# Substitutions in a nanobody against a SelT/selW/selH selenoprotein

The target was a SelT/selW/selH selenoprotein from Alphaproteobacteria, possibly a single domain of it: MSEVTIVYCRPCGYEKRAKEAAAALREQLALESDLVPGRGGIFEVRIGDRIVASRSKGHFPSPDEIVAAVAAARH

The starting binder was a 116-residue nanobody: QVQLQESGGGLVQAGGSLRLSCAASGNTSSINFMGWYRQAPGKEREFVAGIVGDYIKYADSVKGRFTISRDNAKNTVYLQMNSLKPEDTAVYYCAALLRGSSETYWGQGTQVTVSS

Predicted structure:
């Protein structure tokens, strides 16, 4: 199990954003992510059960925002 | 390998201000994340503020009172702490993450004590 899980709405077309987030975490923090398809407009970056970044009100966290959130939460 | 050295801690009355500095040395060109954490006695270490690229993140408890900034020419990150409260009392640690590394580099910490 990877330390990071990215849950994303597959029918909404969010898979590209999920893969970009995973690539940023791998490249910048050397962390692997599990990509988990979901539904209902979800886009969440989790460490365990803890949501550390998410889509809110139509706004997606940027790759830098995701990296900062994961880095901050890991300590 | 990166070394981090904090400075600027001290004793201050509530409502006062302090400015912390964290100077990085060694192989600093790959530093991606720099940030501040704090740990009060008997409590878990908690995130305070961090920078990745141009993106800045703050803990909710310090938003509007603390400002993080970076001077890339000096490989130094700063934490301006205004309107200090007794609950801000802690050892403040600088942390750095290098691009492509899962390891966190830590400074030795600097004590901040806020008295009533």
């Amino acid at each position: 199990m990877s330390e990071v899980t990215i849950v994303y709405c597959r029918p909404c077309g969010y898979e590209k954003r999920a893969k970009e987030a995973a690539a940023a975490l791998r490249e910048q923090l050397a962390l692997e992510s599990d990509l988990v398809p979901g539904r209902g407009g979800i886009f969440e970056v989790r460490i365990g059960d803890r949501i550390v970044a998410s889509r809110s009100k139509g706004h997606f966290p940027s790759p830098d925002e995701i990296v900062a959130a994961v880095a901050a939460a890991r300590h | 390998q990166v070394q981090l050295q904090e400075s600027g801690g001290g004793l201050v009355q509530a409502g006062g201000s302090l400015r912390l500095s964290c100077a990085a040395s060694g192989n600093t060109s790959s530093i991606n994340f720099m940030g501040w954490y704090r740990q009060a006695p008997g409590k878990e270490r908690e995130f305070v503020a961090g920078i990745v690229g141009d993106y800045i993140k703050y803990a909710d408890s310090v938003k509007g009172r603390f400002t993080i900034s970076r001077d890339n020419a000096k490989n130094t990150v700063y934490l301006q702490m205004n309107s200090l409260k007794p609950e801000d009392t802690a050892v403040y640690y600088c942390a750095a993450l290098l691009r492509g590394s899962s390891e966190t580099y830590w400074g030795q910490g600097t004590q901040v004590t806020v008295s009533s």

The site comprised two helical stretches of the target, R26 to L29 and a face running from D64 to R74, plus loop residues A30 and H75. All structures here were modeled, and all effects on binding are estimates that no experiment has tested.

Each design was built on and compared with the best so far, called the reference. The first reference was the starting nanobody, which had no reliable predicted pose. Substitutions always refer to the binder, numbered sequentially rather than by an antibody scheme.

## 1. Y55N

Y55N, in CDR2, underperformed the reference in silico. It exchanged an aromatic ring for a small polar amide, but neither version docked convincingly, so contacts could not explain the result.

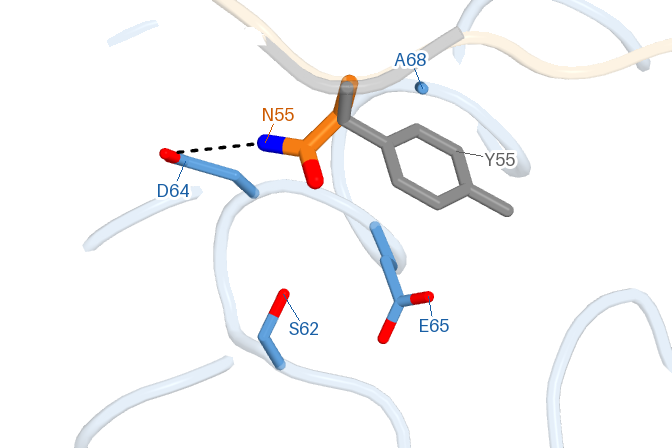
Y55N near target S62, D64, E65 and A68, with the old side chain gray, the new one orange and target residues blue. These views use one predicted model apiece and draw its polar contacts as dashes; the description keeps to bonds found in a majority of the models.

## 2. G53F

G53F, also in CDR2, underperformed in silico. Phenylalanine adds bulk and restricts a backbone that glycine leaves flexible, though without a reliable pose the cause remained unknown.

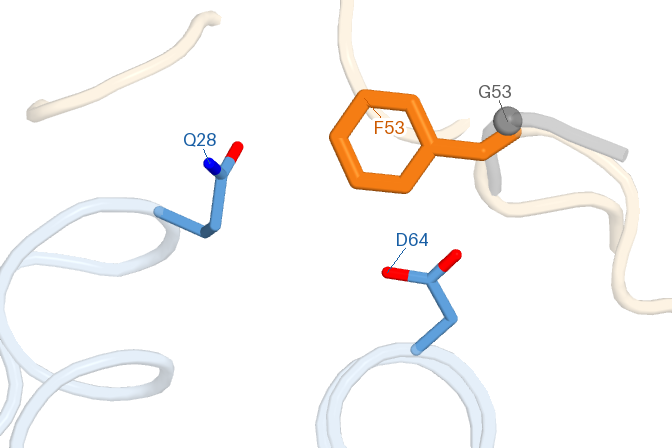
G53F near target Q28 and D64.

## 3. K57T and R99K

Together, K57T in CDR2 and R99K in CDR3 underperformed in silico. One removed a positive charge and the other preserved one. The pose stayed uncertain, and the starting nanobody remained the reference.

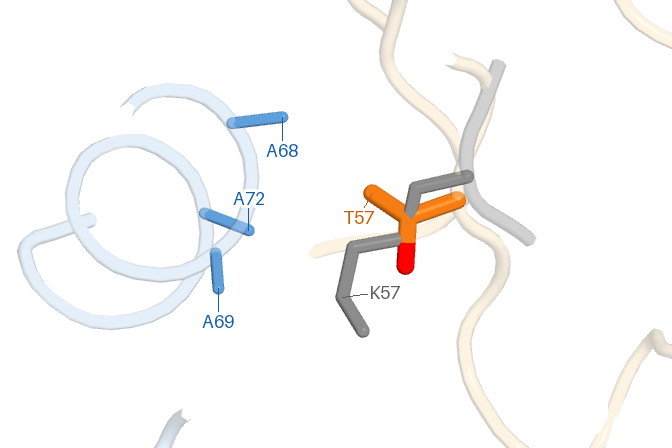
K57T near target A68, A69 and A72.

## 4. N32S

N32S, in CDR1, outperformed the reference in silico and was carried forward. A credible pose emerged, in which binder S32 lay against target Q28 and hydrogen-bonded to its backbone. The shorter serine may have let the loop settle closer to this helix end.

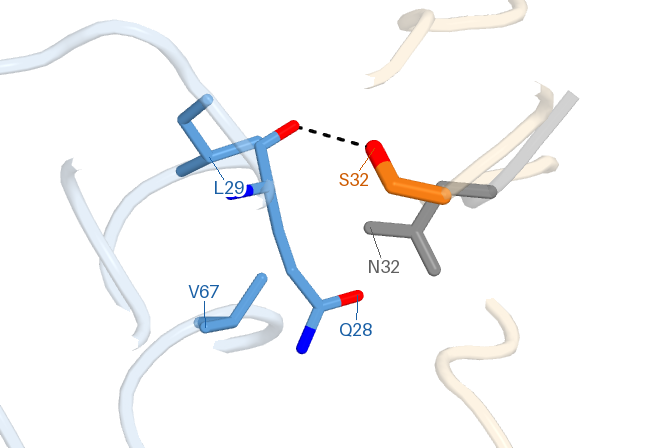
N32S near target Q28, L29 and V67.

## 5. G53Q, K57D and S102T

Combining G53Q and K57D in CDR2 with S102T in CDR3 underperformed by a wide margin in silico, and the pose became unreliable. Binder K57 had rested on target A68, A69 and A72, while G53 grazed target D64 and S102 grazed target L29, A30 and R74. A short, charged aspartate plausibly suited the alanine patch less than lysine's hydrocarbon stem, but no substitution was isolated.

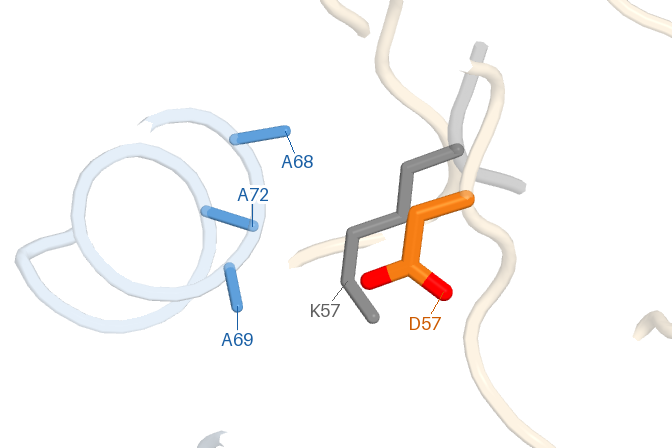
K57D near target A68, A69 and A72.

## 6. F33M, L97W and G100D

With F33M in CDR1 and L97W and G100D in CDR3, the design greatly underperformed in silico. Binder F33 had covered target A71, L97 had met target L29, and G100 had formed a backbone-to-backbone hydrogen bond with target E27. No dependable pose remained. Losing a ring, crowding a leucine contact or placing an acid beside a glutamate could each have contributed.

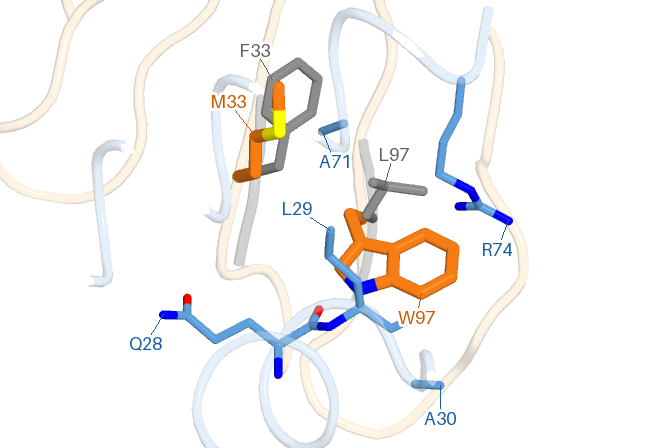
L97W and F33M, overlaid on the earlier pose, near target Q28, L29, A30, A71 and R74.

## 7. S32N and F33Y

The CDR1 pair S32N and F33Y underperformed in silico. Binder N32 kept serine's contacts with target Q28 and added a hydrogen bond to its side chain. Binder Y33 stayed on target A71, which L97 now also reached. These gains did not explain the decline, although asparagine had already fared worse than serine in design 4.

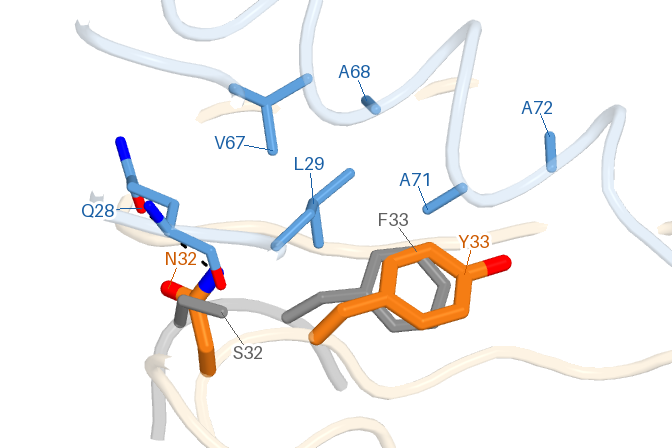
S32N and F33Y near target Q28, L29, V67, A68, A71 and A72.

## 8. Y55W

Y55W underperformed sharply in silico. Binder Y55 had lain across target D64, E65 and A68, whereas the tryptophan version had no trustworthy pose. Since asparagine had also fared poorly, tyrosine's combination of a medium-sized ring and a polar tip may have suited this partly acidic surface.

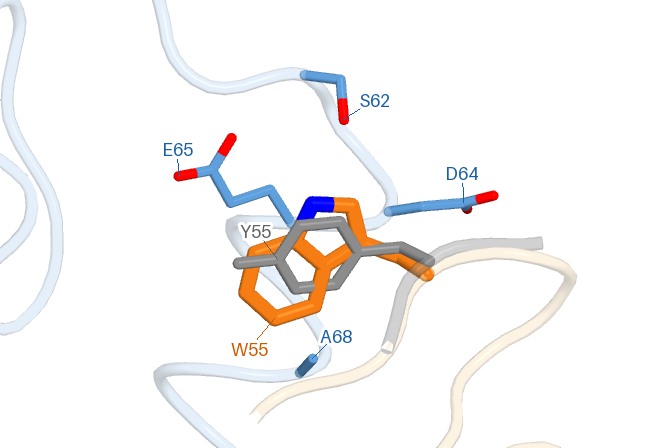
Y55W near target S62, D64, E65 and A68.

## 9. S32D

For S32D, the result was severe underperformance in silico. The pose became uncertain, and with it serine's hydrogen bond to the backbone of target Q28. Aspartate is larger and normally cannot donate a hydrogen bond, a likely disadvantage near the exposed carbonyls of a helix end.

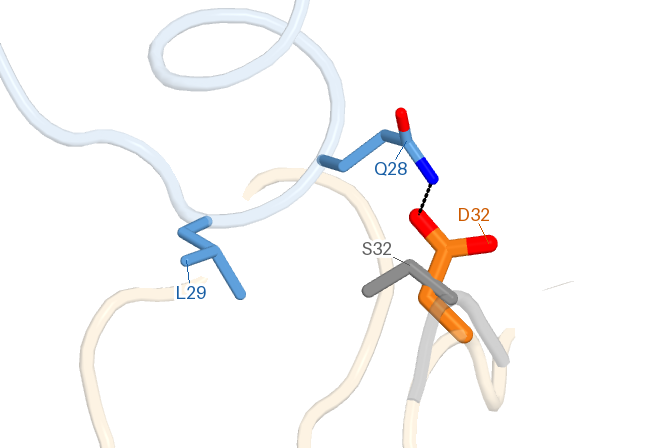
S32D near target Q28 and L29.

## 10. S32K, R99L and S102G

S32K, R99L and S102G together heavily underperformed in silico, leaving no convincing pose. Binder R99 had only brushed target E27 and Q28, and S102 was similarly peripheral. Replacing the hydrogen-bonded S32 with a long lysine was therefore a reasonable suspect, though not a proven one.

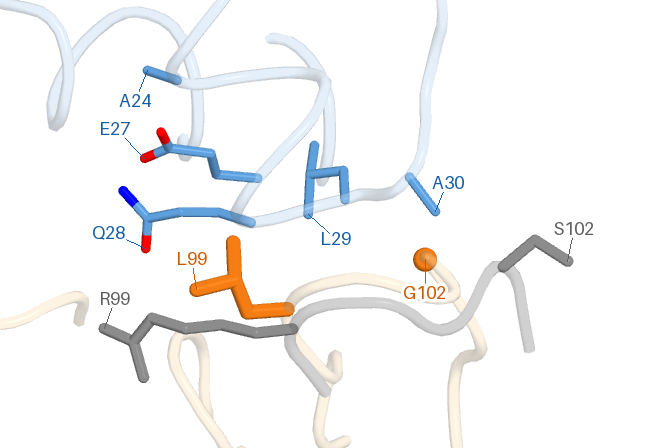
R99L and S102G, overlaid on the earlier pose, near target A24, E27, Q28, L29 and A30.

## 11. D54N

D54N, in CDR2, roughly matched the reference in silico and was not kept. Both side chains only skimmed target D64, so the acids were probably too loosely associated for removing one charge to matter.

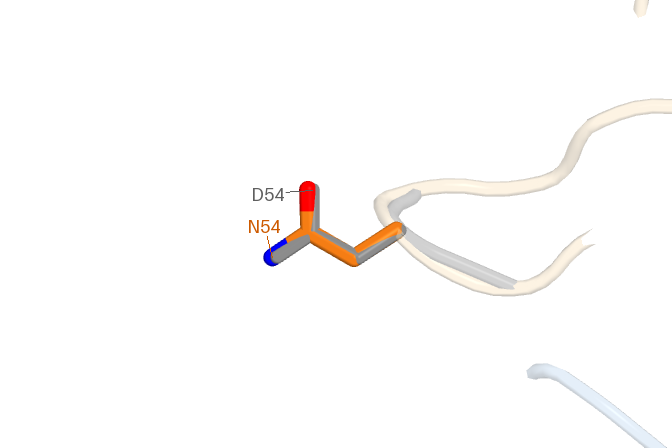
D54N, with no target residue close enough to draw.

## 12. F33T

F33T greatly underperformed in silico. Binder F33 had pressed against target A71, but with threonine the pose was no longer reliable. Alanine protrudes little from a helix, so a large ring may have been needed to fill the space around it.

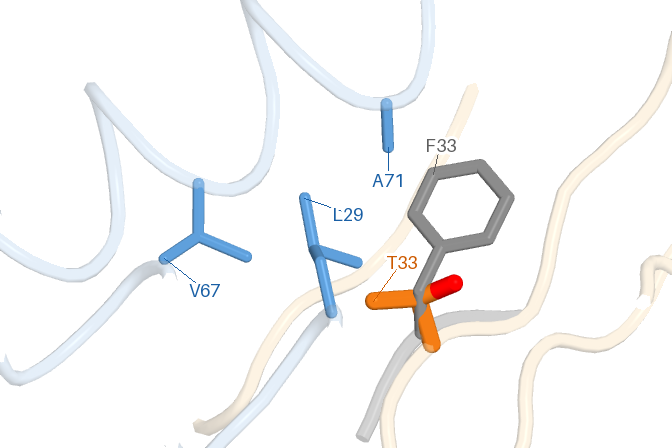
F33T near target L29, V67 and A71.

## 13. L98I

L98I, in CDR3, performed about level with the reference in silico, and leucine stayed. Either isomer made only marginal contact with target Q28, consistent with branching mattering little there.

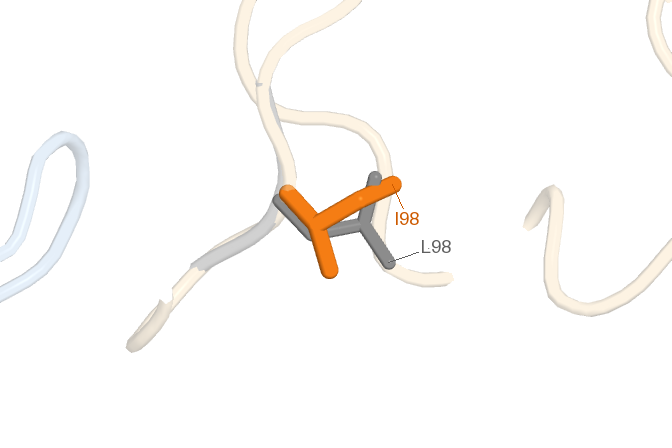
L98I, with no target residue close enough to draw.

## 14. F33A and S101R

F33A with S101R in CDR3 underperformed markedly in silico and lacked a credible pose. Binder S101 had scarcely reached target L29 and A30, whereas F33 had covered target A71. The result echoed F33T, suggesting that the missing ring mattered, although arginine could have contributed.

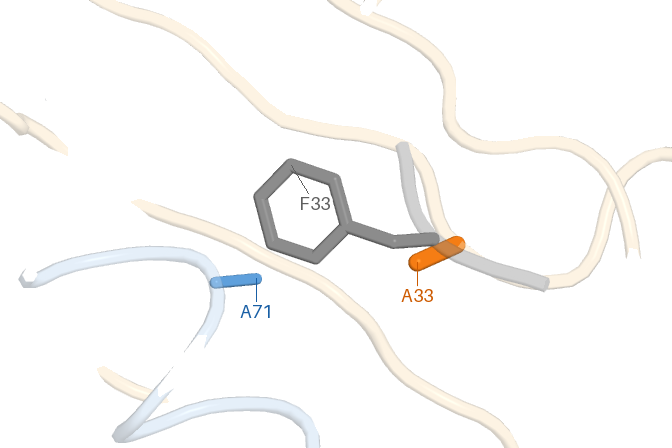
F33A, overlaid on the earlier pose, near target A71.

## 15. F33Y, K57L and L97V

F33Y, K57L and L97V jointly outperformed the reference in silico, and all were carried forward. Binder Y33 preserved the ring on target A71, and the smaller V97 still met target L29. Binder L57 touched target A68, A69 and A72 more lightly than lysine had. Removing a charge from this nonpolar patch may have helped, but the contacts showed no clear source for the gain.

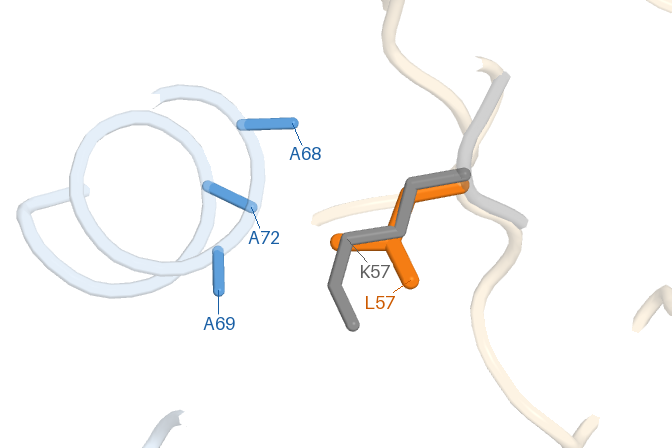
K57L near target A68, A69 and A72.

## 16. G100L and S102P

In CDR3, G100L and S102P outperformed the reference in silico and were both retained. Binder L100 kept glycine's backbone hydrogen bond with target E27 and now also nestled against that residue. Binder P102 sat on target A30, which serine had only grazed. Elsewhere, binder L57 settled onto target A68, while R99 lost a hydrogen bond to target Q28. Added nonpolar contact and a proline-stiffened loop were plausible benefits, but the substitutions were not separated.

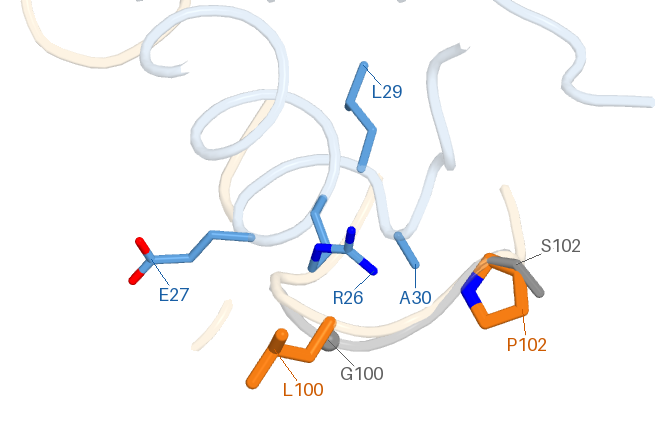
G100L and S102P near target R26, E27, L29 and A30.

## 17. L98S, R99N and S101R

The CDR3 combination L98S, R99N and S101R underperformed in silico. Binder N99 moved into closer contact with target Q28, while positions 98 and 101 stayed peripheral. New hydrogen bonds joined binder Y37 to the backbone of target A72, and the backbone of binder P102 to target R74. However, binder L100 lost its hydrogen bond and packing with target E27, and V52 left target D64. Those losses apparently outweighed the gains.

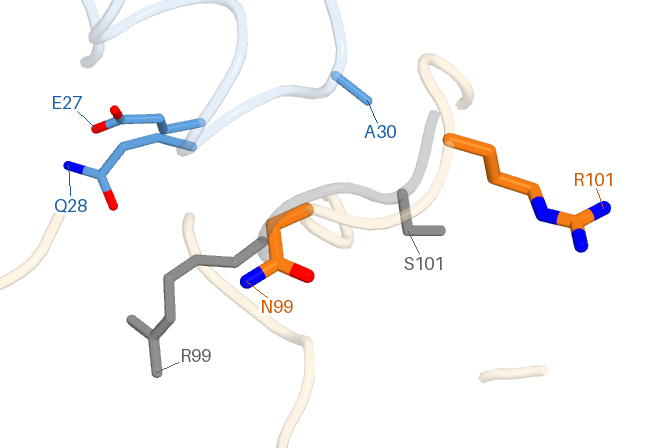
R99N and S101R near target E27, Q28 and A30.

## 18. V52Y

V52Y, in CDR2, underperformed by a large margin in silico. Tyrosine kept valine's contacts with target D64, V67 and A68 and extended to hydrogen-bond with target Q28. Binder Y33 also gained target A72, and L100 formed a backbone hydrogen bond with Q28. Yet binder S32 lost its hold on Q28, and the hydrogen bond from Y37 shifted from target A71 to A72. The larger side chain seemed to displace an arrangement that valine had accommodated.

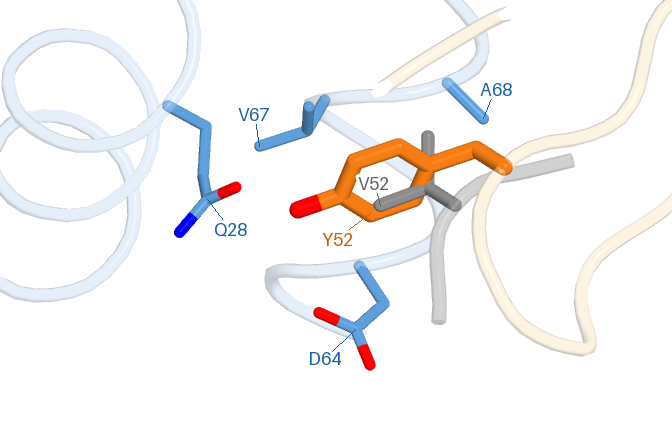
V52Y near target Q28, D64, V67 and A68.

## The final design

Design 16 was the best overall, carrying N32S, F33Y, K57L, L97V, G100L and S102P: QVQLQESGGGLVQAGGSLRLSCAASGNTSSISYMGWYRQAPGKEREFVAGIVGDYILYADSVKGRFTISRDNAKNTVYLQMNSLKPEDTAVYYCAAVLRLSPETYWGQGTQVTVSS

It far outperformed the starting nanobody in silico, although its predicted interface was only moderately confident.

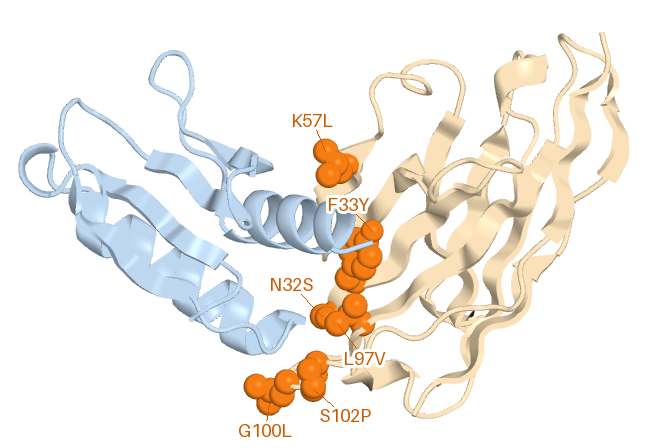
The final complex, with the target pale blue, the binder pale orange and side chains differing from the start as orange spheres.

## What the predictions favored

Around target E27 to A30, the predictions favored backbone hydrogen bonds supported by close packing. Binder position 32 did best with a small, neutral serine against target Q28. In CDR3, V97 met target L29, L100 engaged target E27 and P102 rested on target A30, though these substitutions were only assessed in combinations.

On the alanine-rich helix, the models favored an aromatic ring at binder position 33 over target A71, a compact valine at 52 against target D64, V67 and A68, tyrosine at 55, and leucine at 57 beside target A68. The unaltered framework completed the interface: Y37 hydrogen-bonded to the backbone of target A71, F47 lay on target A72, and Y37 and W106 contacted target H75.

The predictions argued against charged or larger residues at binder position 32, small residues at 33, and extra bulk at 52 or 55. Conservative substitutions at 54 and 98 made little difference. Additional hydrogen bonds were a poor guide to improvement, particularly when established contacts with target E27 or Q28 were lost.